# Substitutions in a minibinder against an ovostatin-like protein

Target, an ovostatin-like protein from Archelosauria (possibly a single domain): TTLRYNILLPNKTSGFSLSVQTANASCADSFRAKFDIILSTSYAGKRNISNMAIIDVKMLSGFVPVSSSLQKLREDQKVMLVETKQNHILFYLESVSRKTISFSFSVEQDLPVSNIKPASVLIYDYYETDEHAVAEYKSLCNEAAPESIE

Starting minibinder, 78 residues: RSEEELQAELEELEEEMLQAMRAYHVRENGGRPGTPRQRRRFIRRERRRARRHLRGSSREIQIGFVRIMIRSLRRRLQ

Here is the predicted structure of the unmutated complex.
């Protein structure tokens, strides 16, 4: 028995493409870490467009969203709805098409936490839940301290 | 917007949501409406899923969610 060629593995297209980038860091002290999260997504599933899509961003430990940046997304109509729920931010999209959409918001650290692990971002179709994608992001400020601990 | 106004808006949207869910069920059921029992079971399941998702959400979020759901389902039926 041999499973040596890619055609034996299902094409793991999730129905979405999801990219998470971080930018514009301010990394003074741990209480002042701040950076932007840039989310980009497109639908690549079997229909022309998705059903309602939800982007679920888990917050890094010790980080919260900057409220004004979320408000700007609402005012600019970049997303249909934004909800902050425990340590998650939920962005609601009426649909996602083949065209890539992108938007960003800011996060800031309000608690000193060491060894902050990456956090996940998930997009999924509300009705076709096997259509989903996962990505991770991490603090831009984890790498602001170049010194080796000896 | 008062809590009473938000509640009234949500109640109006609930009927519209149920109509959209029925249409979605028919499409997913191969164009057939199914039995009344099958339809009631589908609606109950979908309402339960929505309520579970919206647990702890404000009335404004609940209203926004229902509006998005209705628009999304209607777009797919076109």
């Amino acid at each position: 028995t041999t499973l040596r060629y890619n055609i034996l593995l299902p094409n793991k297209t999730s129905g979405f493409s999801l990219s998470v980038q971080t930018a514009n860091a301010s990394c003074a002290d741990s209480f002042r870490a701040k950076f932007d999260i840039i989310l980009s997504t497109s639908y690549a599933g079997k229909r022309n467009i998705s059903n309602m899509a939800i982007i679920d961003v888990k917050m890094l430990s010790g980080f919260v969203p900057v409220s004004s940046s979320l408000q700007k997304l609402r005012e600019d109509q970049k997303v249909m709805l934004v909800e902050t729920k425990q340590n998650h931010i939920l962005f609601y999209l009426e649909s996602v098409s083949r065209k890539t959409i992108s938007f960003s918001f800011s996060v800031e650290q309000d608690l000193p936490v060491s060894n902050i692990k990456p956090a996940s971002v998930l997009i999924y179709d509300y009705y076709e839940t096997d259509e989903h994608a996962v990505a991770e992001y991490k603090s831009l400020c984890n790498e602001a301290a170049p010194e080796s601990i000896e | 917007r008062s809590e009473e106004e938000l509640q009234a808006e949500l109640e109006e949207l609930e009927e519209e949501m149920l109509q959209a869910m029925r249409a979605y069920h028919v499409r997913e059921n191969g164009g057939r409406p199914g039995t009344p029992r099958q339809r009631r079971r589908f609606i109950r399941r979908e309402r339960r899923r929505a309520r579970r998702h919206l647990r702890g959400s404000s009335r404004e979020i609940q209203i926004g969610f229902v509006r998005i759901m209705i628009r999304s389902l209607r777009r797919r039926l076109q």

The site on the target combined a strand surface, including M80, L81, E83, K85 and Y92, with loops carrying R47, M52, E94, Y126 and Y127. The binder met it with helices 2 and 3 and the loop between them.

Every structure here, and every gain, loss or tie, was estimated by computation rather than measured. Each mutant was built on the baseline, the best design up to that point, and compared with it.

## 1. G64A and S72A

We began in helix 3, where G64 grazed target L81 and S72 hydrogen-bonded to the backbone of target M52. The mutant scored below the baseline. The new alanines packed on those same residues, but the hydrogen bond was gone. Either that loss or crowding at position 64 could have been responsible.

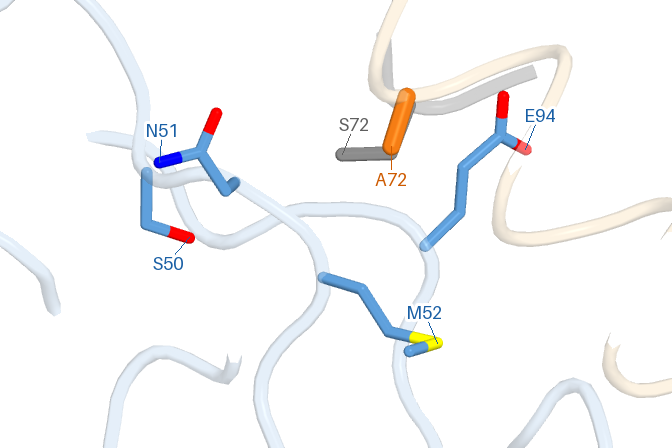
S72A beside target S50, N51, M52 and E94, with the old side chain gray, the new one orange and target residues blue. These views use one predicted model apiece and draw its polar contacts as dashes; some don't hold up in repeat predictions, and the text doesn't count them.

## 2. S72I and R76S

S72 was replaced again, along with R76, which hydrogen-bonded to target N51 but sat near the like charge of R47. Predicted binding was essentially unchanged. I72 packed on target M52, and S76 had no lasting contact. The serine's hydrogen bond thus seemed dispensable, though relief of repulsion may have offset its loss.

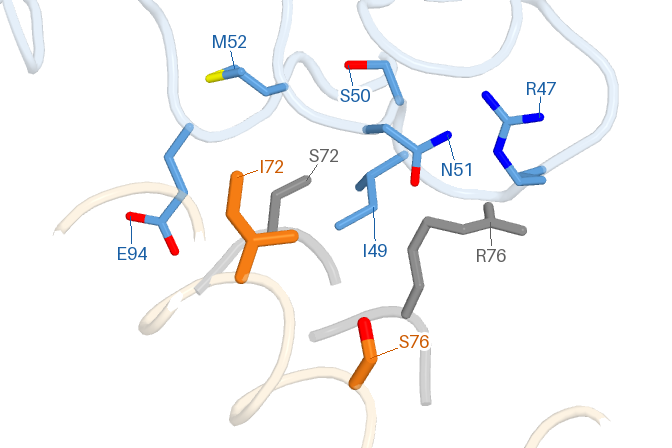
S72I and R76S near target R47, N51 and M52.

## 3. L54M and G64V

L54, in helix 2, only brushed target K85, as G64 did L81. Predicted affinity was far lower. Neither replacement made much contact, and binder F65 lost its packing on target Y126. Both larger residues tried at position 64 had now accompanied losses, hinting at little room there.

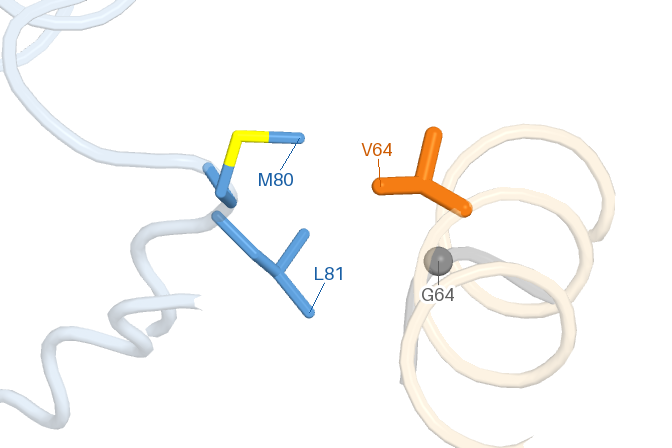
G64V beside target M80 and L81.

## 4. T35S and I68L

T35 lay in a loop off the interface, while I68 packed on target M52, M80, L81, Y92 and E94. The pair was predicted to be neutral. L68 kept all but L81, suggesting that this largely hydrophobic patch accepted another aliphatic shape.

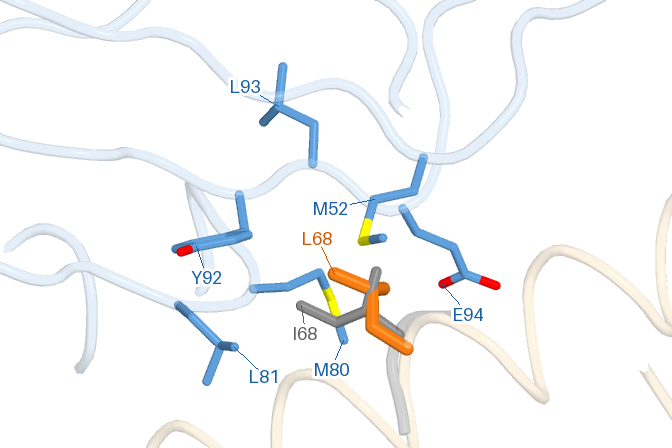
I68L among target M52, M80, L81, Y92 and E94.

## 5. R55Q and S57K

In the loop before helix 3, R55 hydrogen-bonded through its backbone to target K85, and S57 bonded to E83 and K85. This mutant ranked lower. K57 formed a salt bridge with target E83 but approached the positive K85, and Q55 lost contact. Repulsion and lost backbone bonds, including those of binder R49 and H53, probably outweighed the bridge.

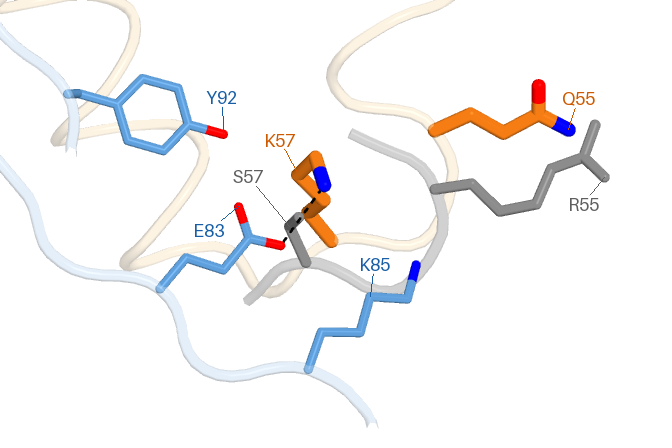
R55Q and S57K near target E83, K85 and Y92.

## 6. L54I and M69S

Both contacts were light: L54 with target K85, and M69, in helix 3, with M52, Y126 and Y127. The mutant scored far below the baseline. It could not be placed reliably on the target, so contacts offered no explanation.

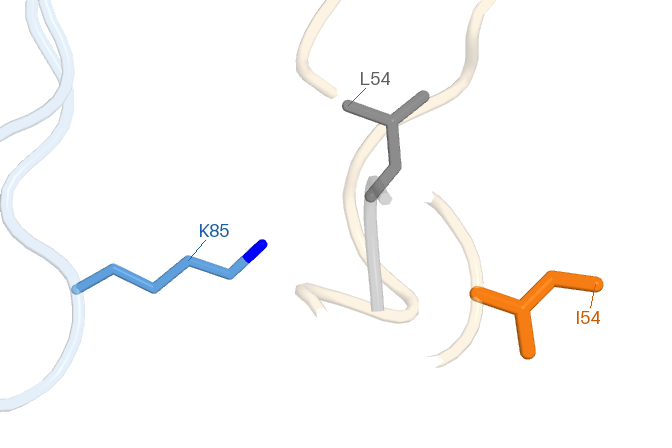
L54I near target K85, with the mutant overlaid on the baseline's pose.

## 7. R49H and R76W

Binder R49 packed on target Y126 and hydrogen-bonded to its backbone, while R76 lay against N51. Predicted affinity stayed about level. H49 kept only the packing; W76 bonded to target N51 and packed on R47 without repelling it. A loss and a gain may have cancelled.

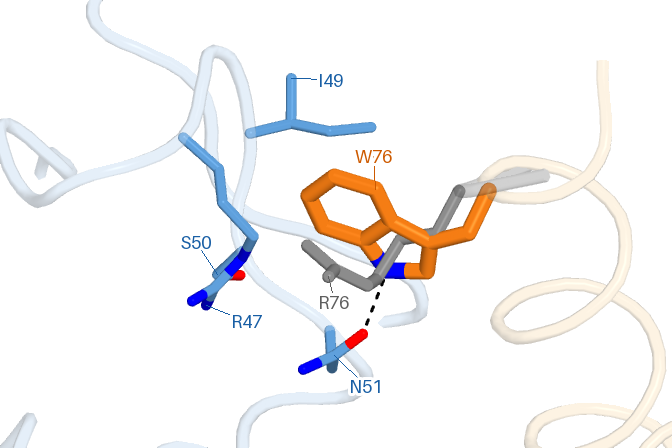
R76W beside target R47, I49, S50 and N51.

## 8. H53F and I68V

H53, in helix 2, packed on target Y92 and Y126 and hydrogen-bonded to Y92; I68 occupied the patch around M52. Predicted binding was improved, and this became the baseline. F53 gave up the Y92 hydrogen bond but also reached target I54 and Y124, while V68 released L81. Binder M69 settled onto target M52 and Y126, and binder E46 onto Y127. The helices may have seated more closely, though neither substitution was tested alone.

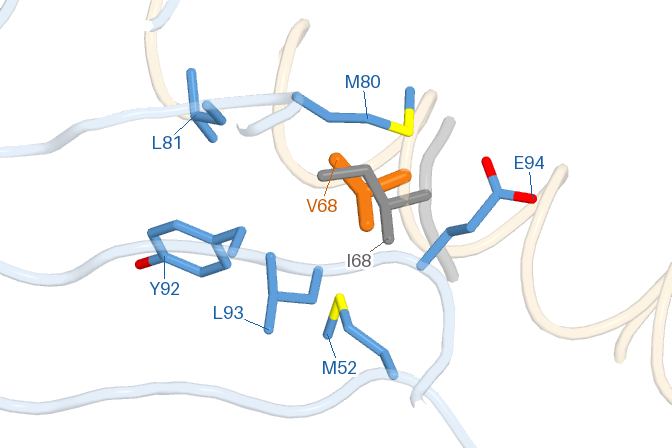
I68V among target M52, M80, L81, Y92 and E94.

## 9. R71W and R76H

R71, in helix 3, now packed on target M80 and formed a salt bridge with E94; R76 still bonded to N51. The pair was predicted to be strongly deleterious. H76 kept its bond, but W71 merely packed on target E94. Leaving that carboxylate without this positive partner was a plausible cost.

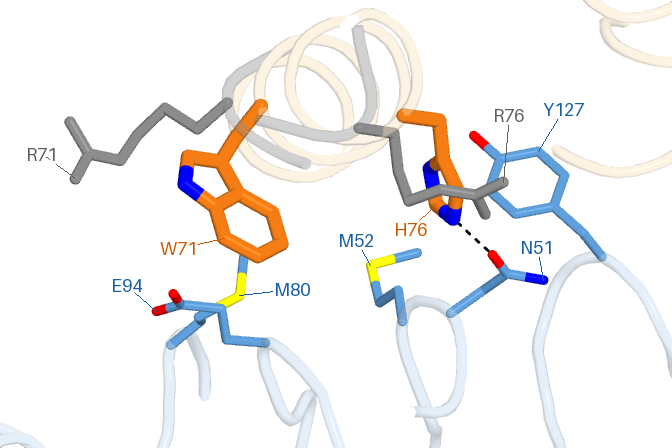
R71W and R76H near target N51, M80 and E94, with the old binder overlaid on the new pose.

## 10. F65L and M69H

In helix 3, F65 rested on target M52, Y92 and Y126, and M69 on M52, Y126 and Y127. The mutant ranked far lower. L65 lost M52 and Y126, touching L81 and Y92 instead, while H69 added a hydrogen bond to Y127. A smaller side chain and a more polar one probably covered this hydrophobic surface poorly.

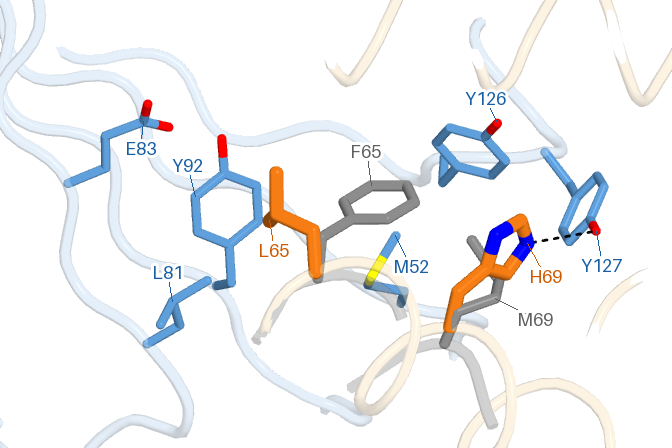
F65L and M69H near target M52, Y92, Y126 and Y127.

## 11. R75Q and R76Q

Near the end of helix 3, R75 packed on target I49 and paired with E94, and R76 remained close to R47. Predicted affinity was higher, so both glutamines were carried forward. Q75 hydrogen-bonded to target S95, and Q76 to the backbone of I49 and S50. Target R47 gained a hydrogen bond from binder Y24 and a salt bridge with binder E28. Neutral amides apparently suited this loop, although removing the charge at 76 had not sufficed in earlier pairs.

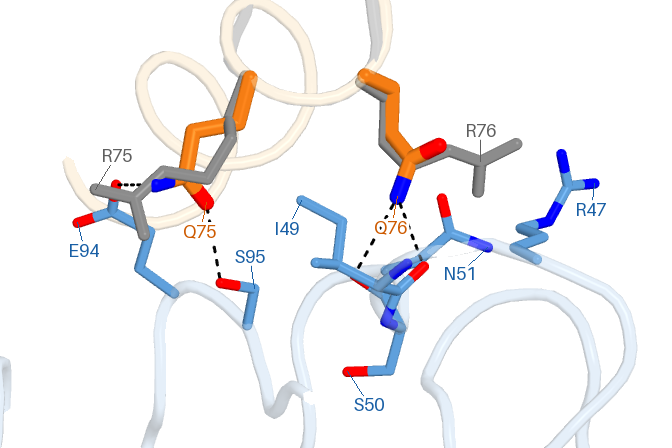
R75Q and R76Q beside target R47, I49, S50, E94 and S95.

## 12. M69I and R71Y

M69 still lay on target M52, Y126 and Y127, and R71 still paired with E94. Predicted binding was reduced. I69 kept the same neighbors, but Y71 lost the salt bridge and M80, and the new bonds to target R47 disappeared. As with tryptophan, a ring seemed a poor replacement for the charge.

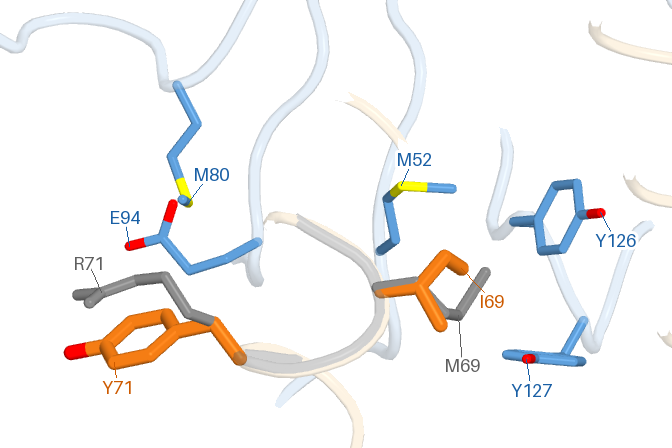
M69I and R71Y near target M52, M80, E94, Y126 and Y127.

## 13. A20L and F42H

Neither A20, in helix 1, nor F42, in helix 2, touched the target consistently. The mutant scored above the baseline and replaced it. The new residues made no steady contact either, but target Y127 gained packing from binder Y24 and a hydrogen bond from E46, while losing M69. The effect was presumably indirect, perhaps through packing between the binder's helices.

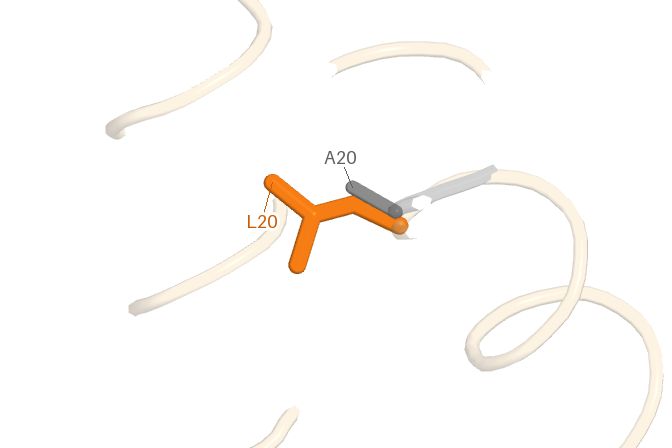
A20L, with no target residue close enough to draw.

## 14. F53I and Q76H

F53 packed on target I54, Y92, Y124 and Y126, while Q76 bonded to the backbone of I49 and S50. Together the substitutions were predicted to be neutral. I53 kept I54 and Y126; H76 kept the S50 bond and packed on I49 and N51. Both positions appeared to have some latitude.

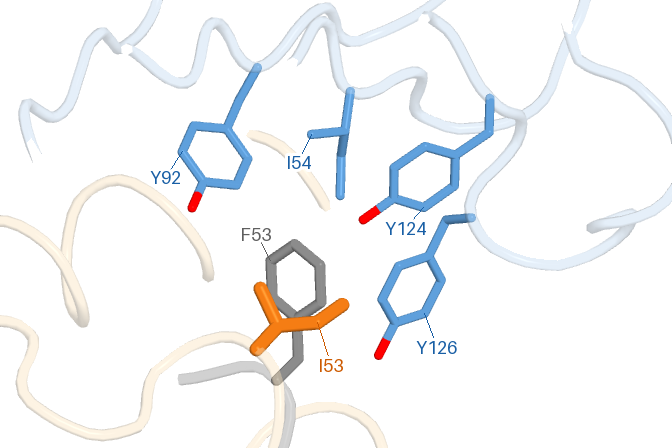
F53I against target I54, Y92, Y124 and Y126.

## 15. Y24Q and R71Y

Y24, in helix 1, hydrogen-bonded to target R47 and N51 and packed on Y127, while R71 held E94. Predicted affinity fell far below the baseline's. No dependable binding pose emerged, leaving only the conjecture that removing both anchors was too costly.

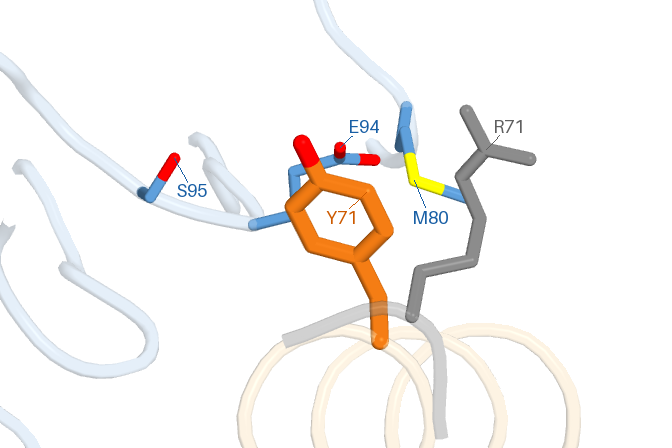
R71Y near target M80, E94 and S95, with the mutant overlaid on the baseline's pose.

## 16. F53H and I61F

F53, on its largely aromatic patch, reverted to histidine, and the other substitution replaced I61, which packed on target L81 and E83 from helix 3. The mutant ranked about level. H53 regained its hydrogen bond to target Y92 but lost Y124, and F61 also reached Y92. Either F61 compensated, or phenylalanine at 53 was never essential.

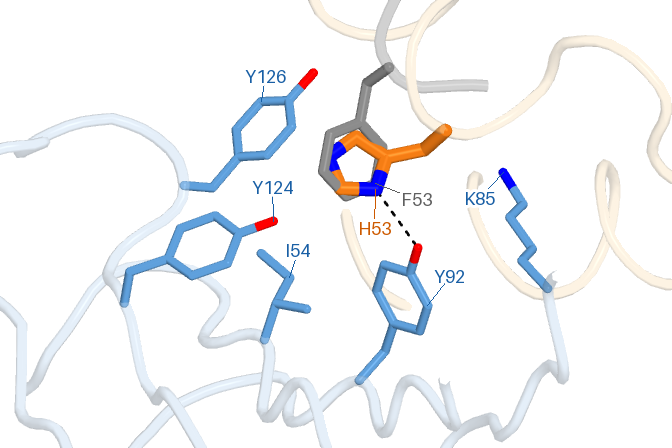
F53H beside target I54, K85, Y92, Y124 and Y126.

## What the target wanted

The best design was mutant 13, carrying A20L, F42H, H53F, I68V, R75Q and R76Q. It ranked far higher than the start, with a confidently predicted interface.

Final minibinder: RSEEELQAELEELEEEMLQLMRAYHVRENGGRPGTPRQRRRHIRRERRRARRFLRGSSREIQIGFVRVMIRSLRQQLQ

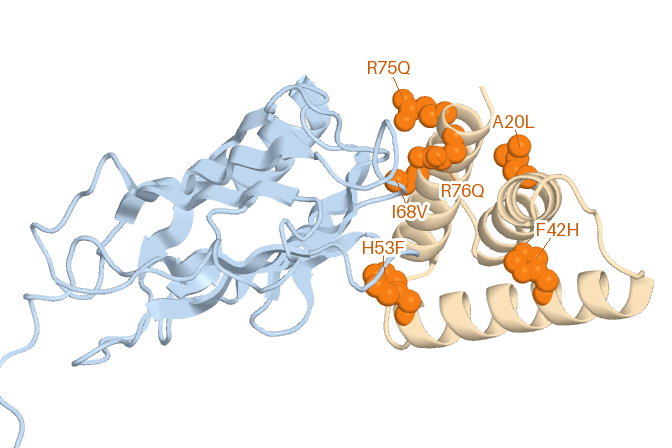
The final complex, with the target pale blue, the binder pale orange and the side chains changed from the start as orange spheres.

Since substitutions came in pairs, the lessons for single positions remained inferences. The predictions favored a hydrophobic center over target M52, Y92 and Y126: binder F65, M69 and an aliphatic residue at 68, flanked by more tolerant positions 53 and 61.

Around it, they favored complementary polar groups: binder R71 against target E94, Y24 and E28 against R47, E46 against Y127, and neutral hydrogen-bonding side chains at 75 and 76. Leucine at 20 with histidine at 42 appeared to help from outside the interface.

The changes to avoid were those that accompanied predicted losses: enlarging G64, shrinking F65, replacing L54, M69 or Y24, putting an aromatic ring at 71, and bringing a positive charge at 57 close to target K85.